User: The target is Polyketide cyclase / dehydrase and lipid transport: MIAQRIHPPRSDDAKTSDNRLAVETTVAYLALPAPTLVARPDAVHVIVADSDDLGRWLYHLGGEVHRGPHTDDAALWTLRTETPVRGDGSKVAVRVHATVVDGDAVLVDVRRAVANV

The starting minibinder is: NEEEKLKKFLLKFLKQIVLAAEVLFKNAGAEGMNEEQLIKLFESFAEKFEKRGKKKGIKIDKYLDKIKEFLIKRFIKGNKGEGAKEFVEIIFKQ

Computed backbone of the complex, before any changes:
């Protein structure tokens, strides 16, 4: 039966290219800080310079902030979010990483978005 | 004193950018981290830290080339011989 036409599986390289384009388009639409971007088949990683830039991603796209490994007096905070739904119904997972120094101010909205526990 | 204030500020900058570069390197996949991506990361962090430094009366502009070289050596050339604390002490001995 040919009525169940399915798209062929995309290669990891094709998924990566599509993911990069989706996130770059989102960055352009929303004027988001994305100085460094690494696309992978399962997600796009964006590294930003501080928690204020992380907060801009959070403001536009929502999601949860996870506190990561702590090294001396700095920690990695990661926003888990996704692109808006595209015309084809797809979304791309985004991981926005910022380093946070102990004692530096972090926006209240970012702190409230830290995963509950 | 002003030198200690500058050392602490530079160490904070280095610790943050090394941590960020480690994330970039870890997620670069089979292609690995390339120098262009690391330089873009460095430029973004340097811009933010220069602005923060100016608010505190701290100028870091003359150390930026040395910091960039440290990152390239560490992450592109794979030379992990010196840490952030050691690097700061070395540039202030000279």
């Amino acid at each position: 039966m040919i009525a169940q036409r399915i798209h062929p599986p995309r290669s990891d390289d094709a998924k990566t290219s599509d993911n990069r384009l989706a996130v770059e388009t989102t960055v352009a639409y929303l004027a988001l800080p994305a100085p460094t971007l690494v696309a992978r088949p399962d997600a796009v990683h964006v590294i930003v310079a501080d928690s204020d830039d992380l907060g801009r991603w959070l403001y536009h796209l929502g999601g949860e902030v996870h506190r990561g490994p702590h090294t001396d007096d700095a920690a990695l905070w990661t926003l888990r979010t996704e692109t808006p739904v595209r015309g084809d119904g797809s979304k791309v997972a985004v991981r926005v990483h910022a380093t946070v120094v102990d004692g530096d101010a972090v926006l209240v909205d970012v702190r409230r978005a830290v995963a509950n526990v | 004193n002003e030198e200690e204030k500058l050392k602490k500020f530079l160490l904070k900058f280095l610790k943050q950018i090394v941590l960020a570069a480690e994330v970039l390197f870890k997620n670069a996949g089979a292609e690995g981290m390339n120098e262009e991506q690391l330089i873009k990361l460095f430029e973004s962090f340097a811009e933010k830290f220069e602005k923060r430094g100016k608010k505190k009366g701290i100028k870091i502009d003359k150390y930026l080339d040395k910091i960039k070289e440290f990152l390239i050596k560490r992450f592109i050339k794979g030379n992990k011989g010196e840490g952030a604390k050691e690097f700061v002490e070395i540039i202030f001995k000279q």

Every structure and binding outcome here is computed, not measured.

Would N27L be a step backward for this binder?

Advisor: No, a predicted step forward. On the binder's first helix, N27 hydrogen-bonds to target H45. Leucine gives up that bond but packs against target V38 and H45 and gains a backbone hydrogen bond to R40. A nonpolar side chain seems to suit this patch, and the candidate becomes the template.

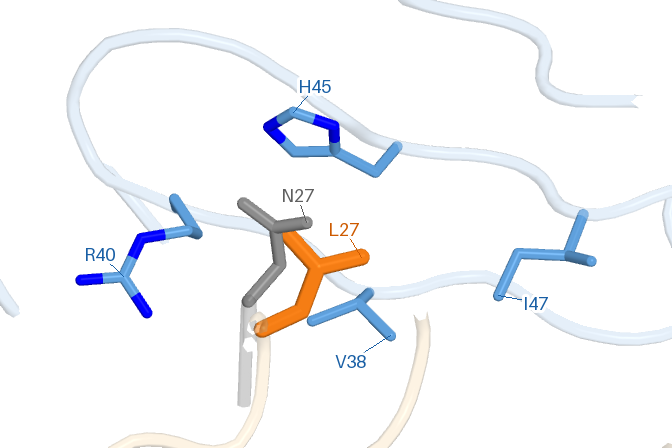
N27L near target V38, R40, H45 and I47, with the old side chain gray, the new one orange and target residues blue. The close-ups each come from a single predicted structure, whose polar contacts are dashed; the text follows the consensus of the predictions, so the two can differ.

User: Might K48Y be expected to bind more poorly?

Advisor: Yes, poorer binding is expected. K48, on the binder's second helix, forms salt bridges with target D50 and D53. Tyrosine hydrogen-bonds to D53 but is uncharged, and contacts gained elsewhere apparently cannot compensate.

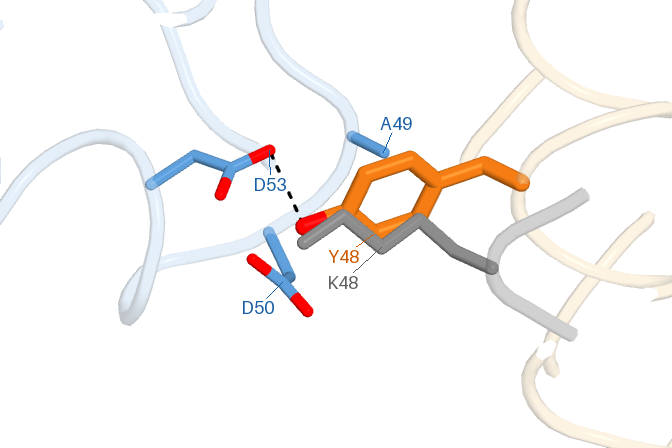
K48Y beside target A49, D50 and D53.

User: Characterise the effect of L24V+K48R+R52H on binding.

Advisor: Unfavourable: predicted binding suffers. The smaller valine loses target T36, arginine pairs with target D50 but not D53, and histidine drops the salt bridge from binder R52 to D50. Any of these could contribute.

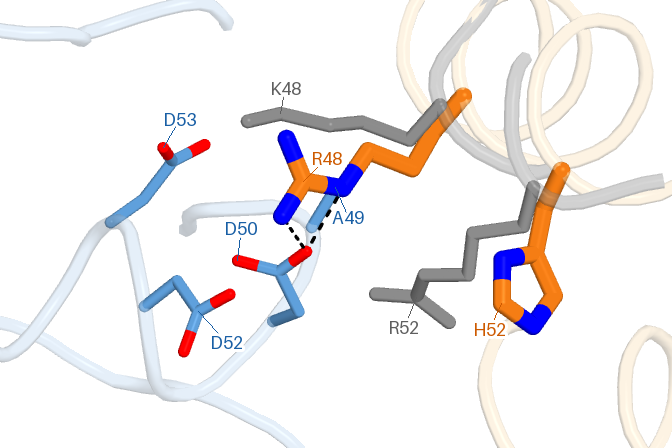
K48R and R52H near target A49, D50, D52 and D53.

User: Is A28E+S44A worth pursuing?

Advisor: Yes, it should bind better. Glutamate reaches target V38, with which alanine has no steady contact. Binder position 44 still rests against target P35, whose nonpolar ring may prefer alanine to serine. Neither mutation can be credited alone, and both join the template.

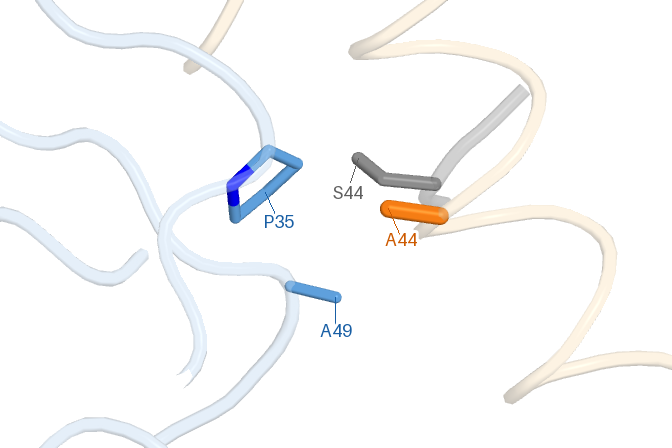
S44A beside target P35 and A49.

User: Is L24I+L27S+E28Q an improvement over the template?

Advisor: No, it is a large predicted step backward. All three positions keep their target partners among T36, V38, H45 and I47, so the contacts alone don't explain it. Small, polar serine may cover V38 less well than leucine, though that effect is not isolated.

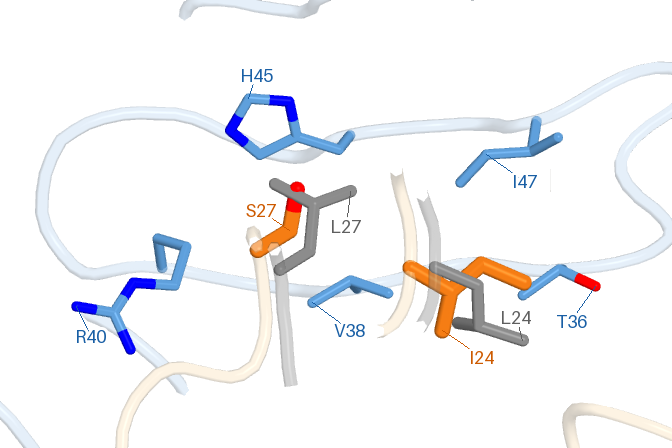
L27S and L24I near target T36, V38, R40, H45 and I47.

User: Where does L24W+E28F+F45L stand relative to the template?

Advisor: Far behind, in the predictions. Tryptophan adds target L37 and V38, and phenylalanine adds target R40 and H45. However, binder L27 loses target V38, binder V23 loses target I47 and H97, and the new L45 loses target V48. The added rings may displace neighbours that already fit.

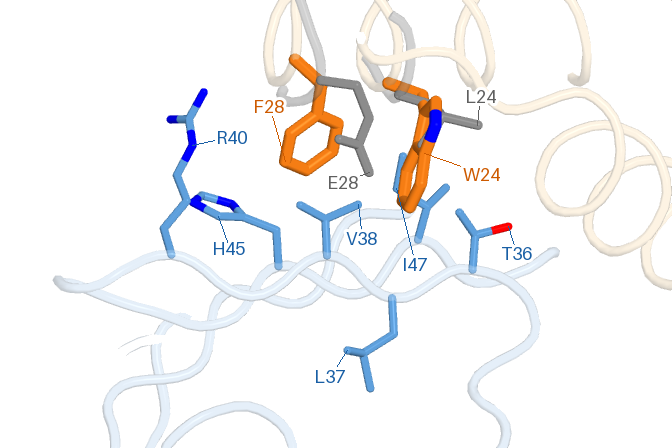
L24W and E28F near target T36, L37, V38, R40, H45 and I47.

User: Would K15I+Q16L+V23T set the binder back?

Advisor: No, it is modelled as an advance. Leucine lies along target T99, V100 and V101, losing some of glutamine's hydrogen bonding but keeping a backbone bond to T99. Isoleucine gives up a salt bridge to target D73, while threonine keeps valine's partners, target I47, L76 and H97. Nonpolar packing on the valine-bearing strand is a plausible, unproven source of the gain. All three enter the template.

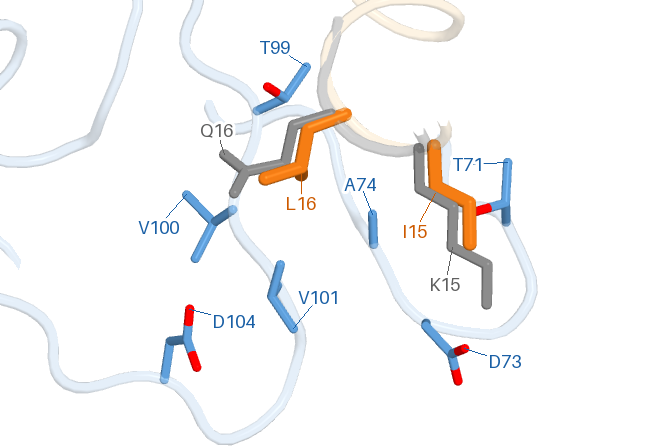
Q16L and K15I near target T71, D73, A74, T99, V100, V101 and D104.

User: Might E35K weaken binding?

Advisor: No; predicted binding is similar. Neither residue at this second-helix position contacts the target steadily, which probably makes the charge reversal harmless. The template keeps E35.

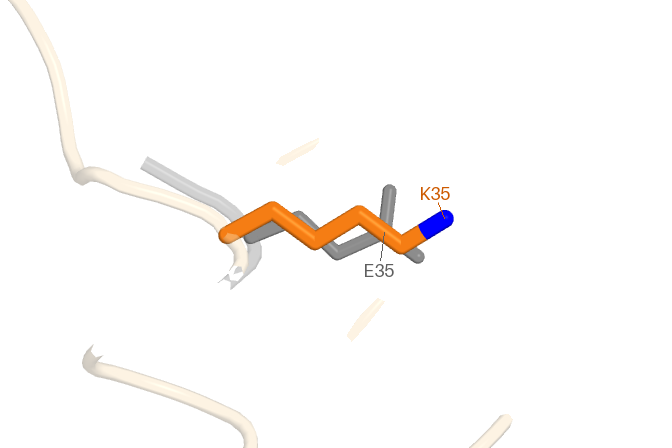
E35K, with no target residue close enough to draw.

User: How would you characterise T23H+A44V?

Advisor: Very unfavourable: computed binding suffers greatly. Histidine hydrogen-bonds to target H97 but loses I47, while valine still meets target P35. Both side chains grow, so crowding at either site is possible.

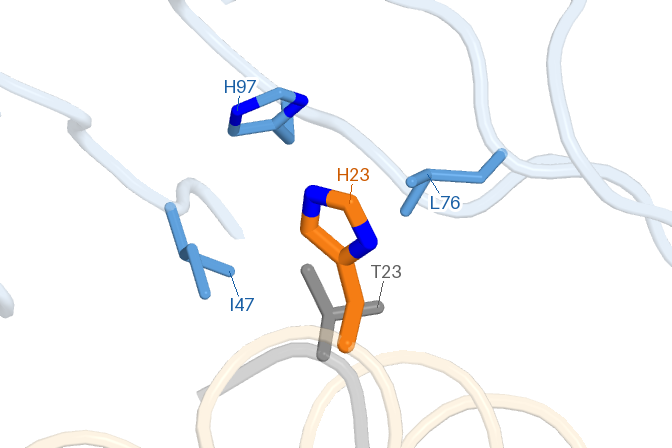
T23H near target I47, L76 and H97.

User: Is L27Y worth pursuing?

Advisor: No, it is predicted to bind far worse. Leucine's contacts with target V38, R40 and H45 vanish, tyrosine only grazes target R95, and binder T23 loses target I47. The ring seems not to fit leucine's place, shifting the binder.

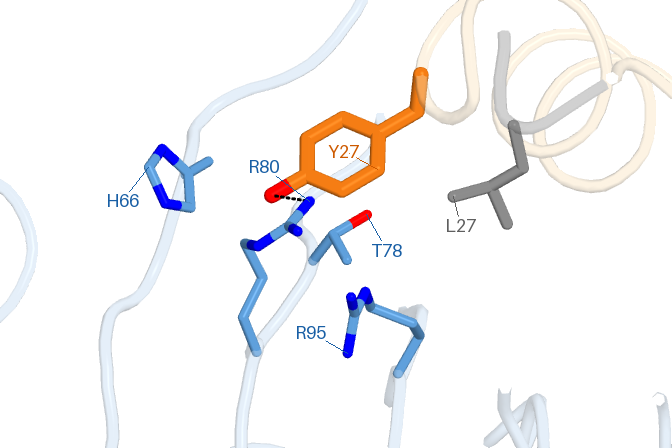
L27Y, with the old binder laid onto the new pose, near target H66, T78, R80 and R95.

User: Does L16P+K40E improve on the template?

Advisor: No, a step backward is expected. Proline loses target V100 and the backbone bond to T99, and it tends to distort helices. Binder position 40 only brushes target P35 with either charge, making proline the likelier cause.

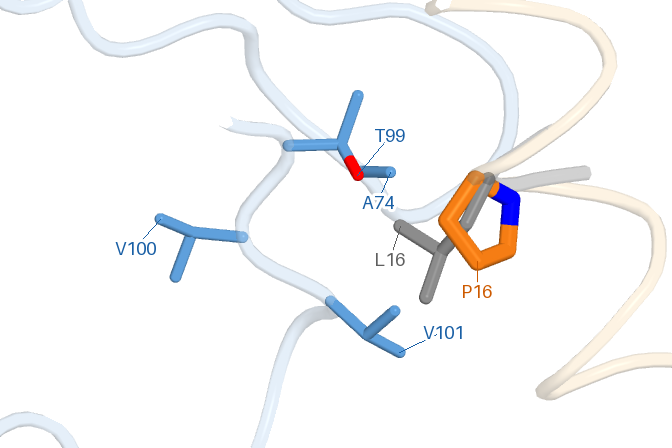
L16P near target A74, T99, V100 and V101.

User: Where does E28D+A44H stand?

Advisor: It is predicted to fall far behind the template. The shorter aspartate hardly reaches target V38. Histidine adds packing on target V48 and A49, plus hydrogen bonds to D53 and the A49 backbone. Those gains don't explain the decline; bulk at binder position 44 or lost reach at 28 might.

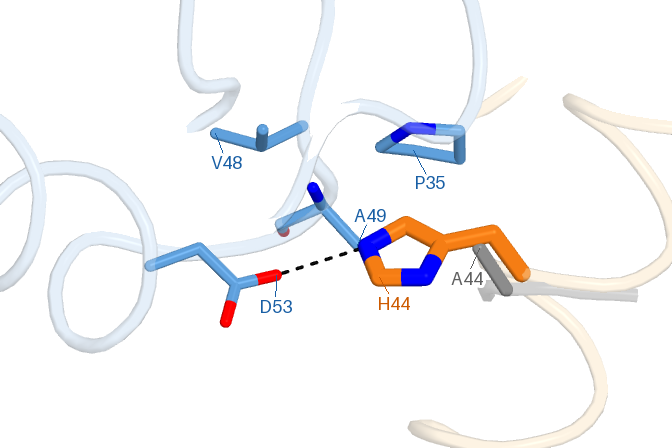
A44H near target P35, V48, A49 and D53.

User: Would F13M be a step backward?

Advisor: No, the predictions suggest standing still. Neither nonpolar side chain at this first-helix position engages the target steadily. F13 stays.

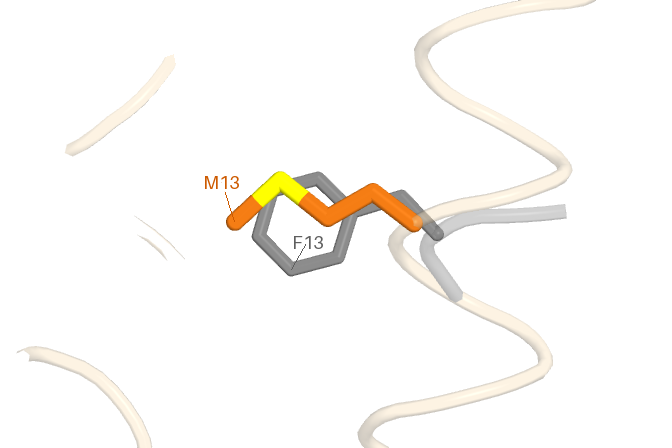
F13M, with no target residue within drawing range.

User: Might N1S bind more poorly?

Advisor: No; binding should be similar. The binder's first residue has no stable target contact either way, and the template keeps N1.

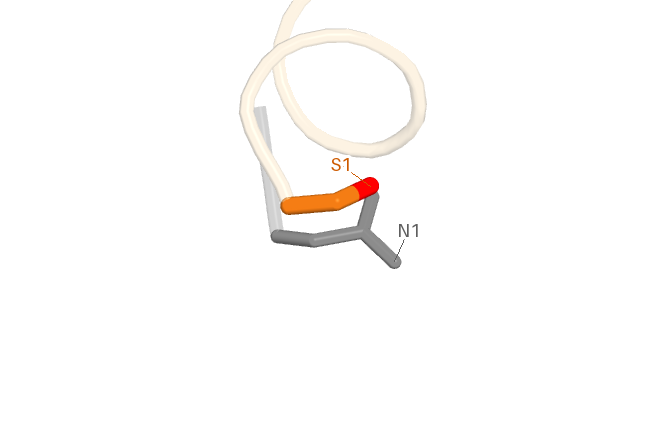
N1S, with no target residue near enough to show.

User: Characterise the effect of A44V+F45V+K48N.

Advisor: Strongly unfavourable for predicted binding. In the template, these second-helix residues meet target P35, A49, D50 and D53. The candidate has no reliable docked arrangement, so its contacts cannot be read. Losing both an aromatic ring and a positive charge may undermine this helix's grip.

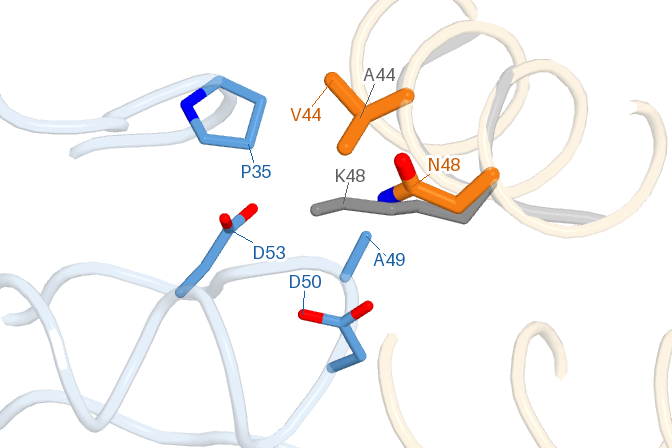
K48N and A44V, laid onto the earlier design's pose, near target P35, A49, D50 and D53.

User: Is K48Q worth pursuing?

Advisor: No, it should bind worse. Glutamine keeps target A49 but loses both salt bridges, and binder E28 slips off target V38. As with tyrosine, a neutral residue seems a poor match for the two aspartates.

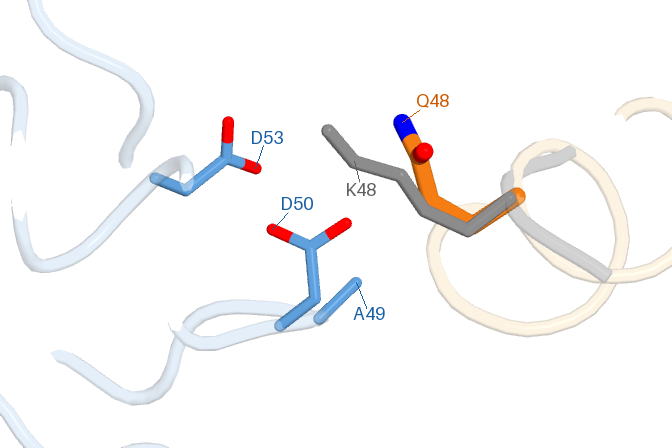
K48Q beside target A49, D50 and D53.

User: Is L24Q+L27Y an improvement?

Advisor: No, it is a major predicted setback, and its placement on the target is too uncertain to assign contacts. Polar glutamine replaces a leucine that covers target T36 and I47, but L27Y already does badly alone, so glutamine's share is unknown.

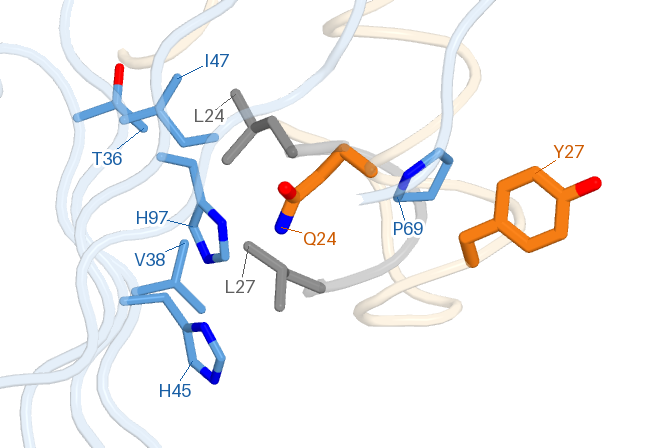
L27Y and L24Q, laid onto the earlier design's pose, near target T36, V38, H45, I47, P69 and H97.

User: Which design is best overall, and what does this target want?

Advisor: The best carries K15I+Q16L+V23T+N27L+A28E+S44A. It is predicted to bind far better than the start, with a confidently modelled interface: NEEEKLKKFLLKFLILIVLAAETLFKLEGAEGMNEEQLIKLFEAFAEKFEKRGKKKGIKIDKYLDKIKEFLIKRFIKGNKGEGAKEFVEIIFKQ

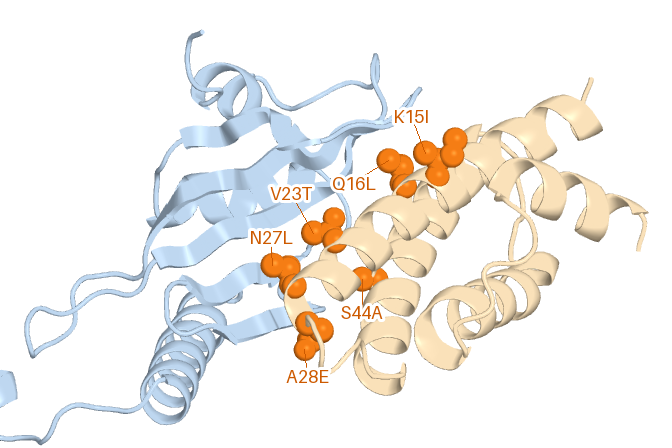
The final complex, with the target pale blue, the binder pale orange and side chains that differ from the start as orange spheres.

The predictions favour medium-sized, largely nonpolar side chains along the binder's first helix, laid against the target's strands. Binder L16 covers target T99 to V101, with K12 also on V101, and L19 covers target A74 to L76 and T99. Compact T23 meets target I47, L76 and H97, L24 meets target T36 and I47, and L27 and E28 meet target V38.

On the second helix, they favour small A44 against target P35, with nonpolar L41 and F45 against target I47 and A49. Binder K48 supplies the positive charge for target D50 and D53. Single mutations give the clearest support for L27 and K48, while the other preferences are less certain.

The predictions argue against tyrosine at binder position 27 and neutral residues at 48. More tentatively, they disfavour proline at 16, serine at 27, and added bulk at 23, 24, 28 or 44, even when it creates new contacts.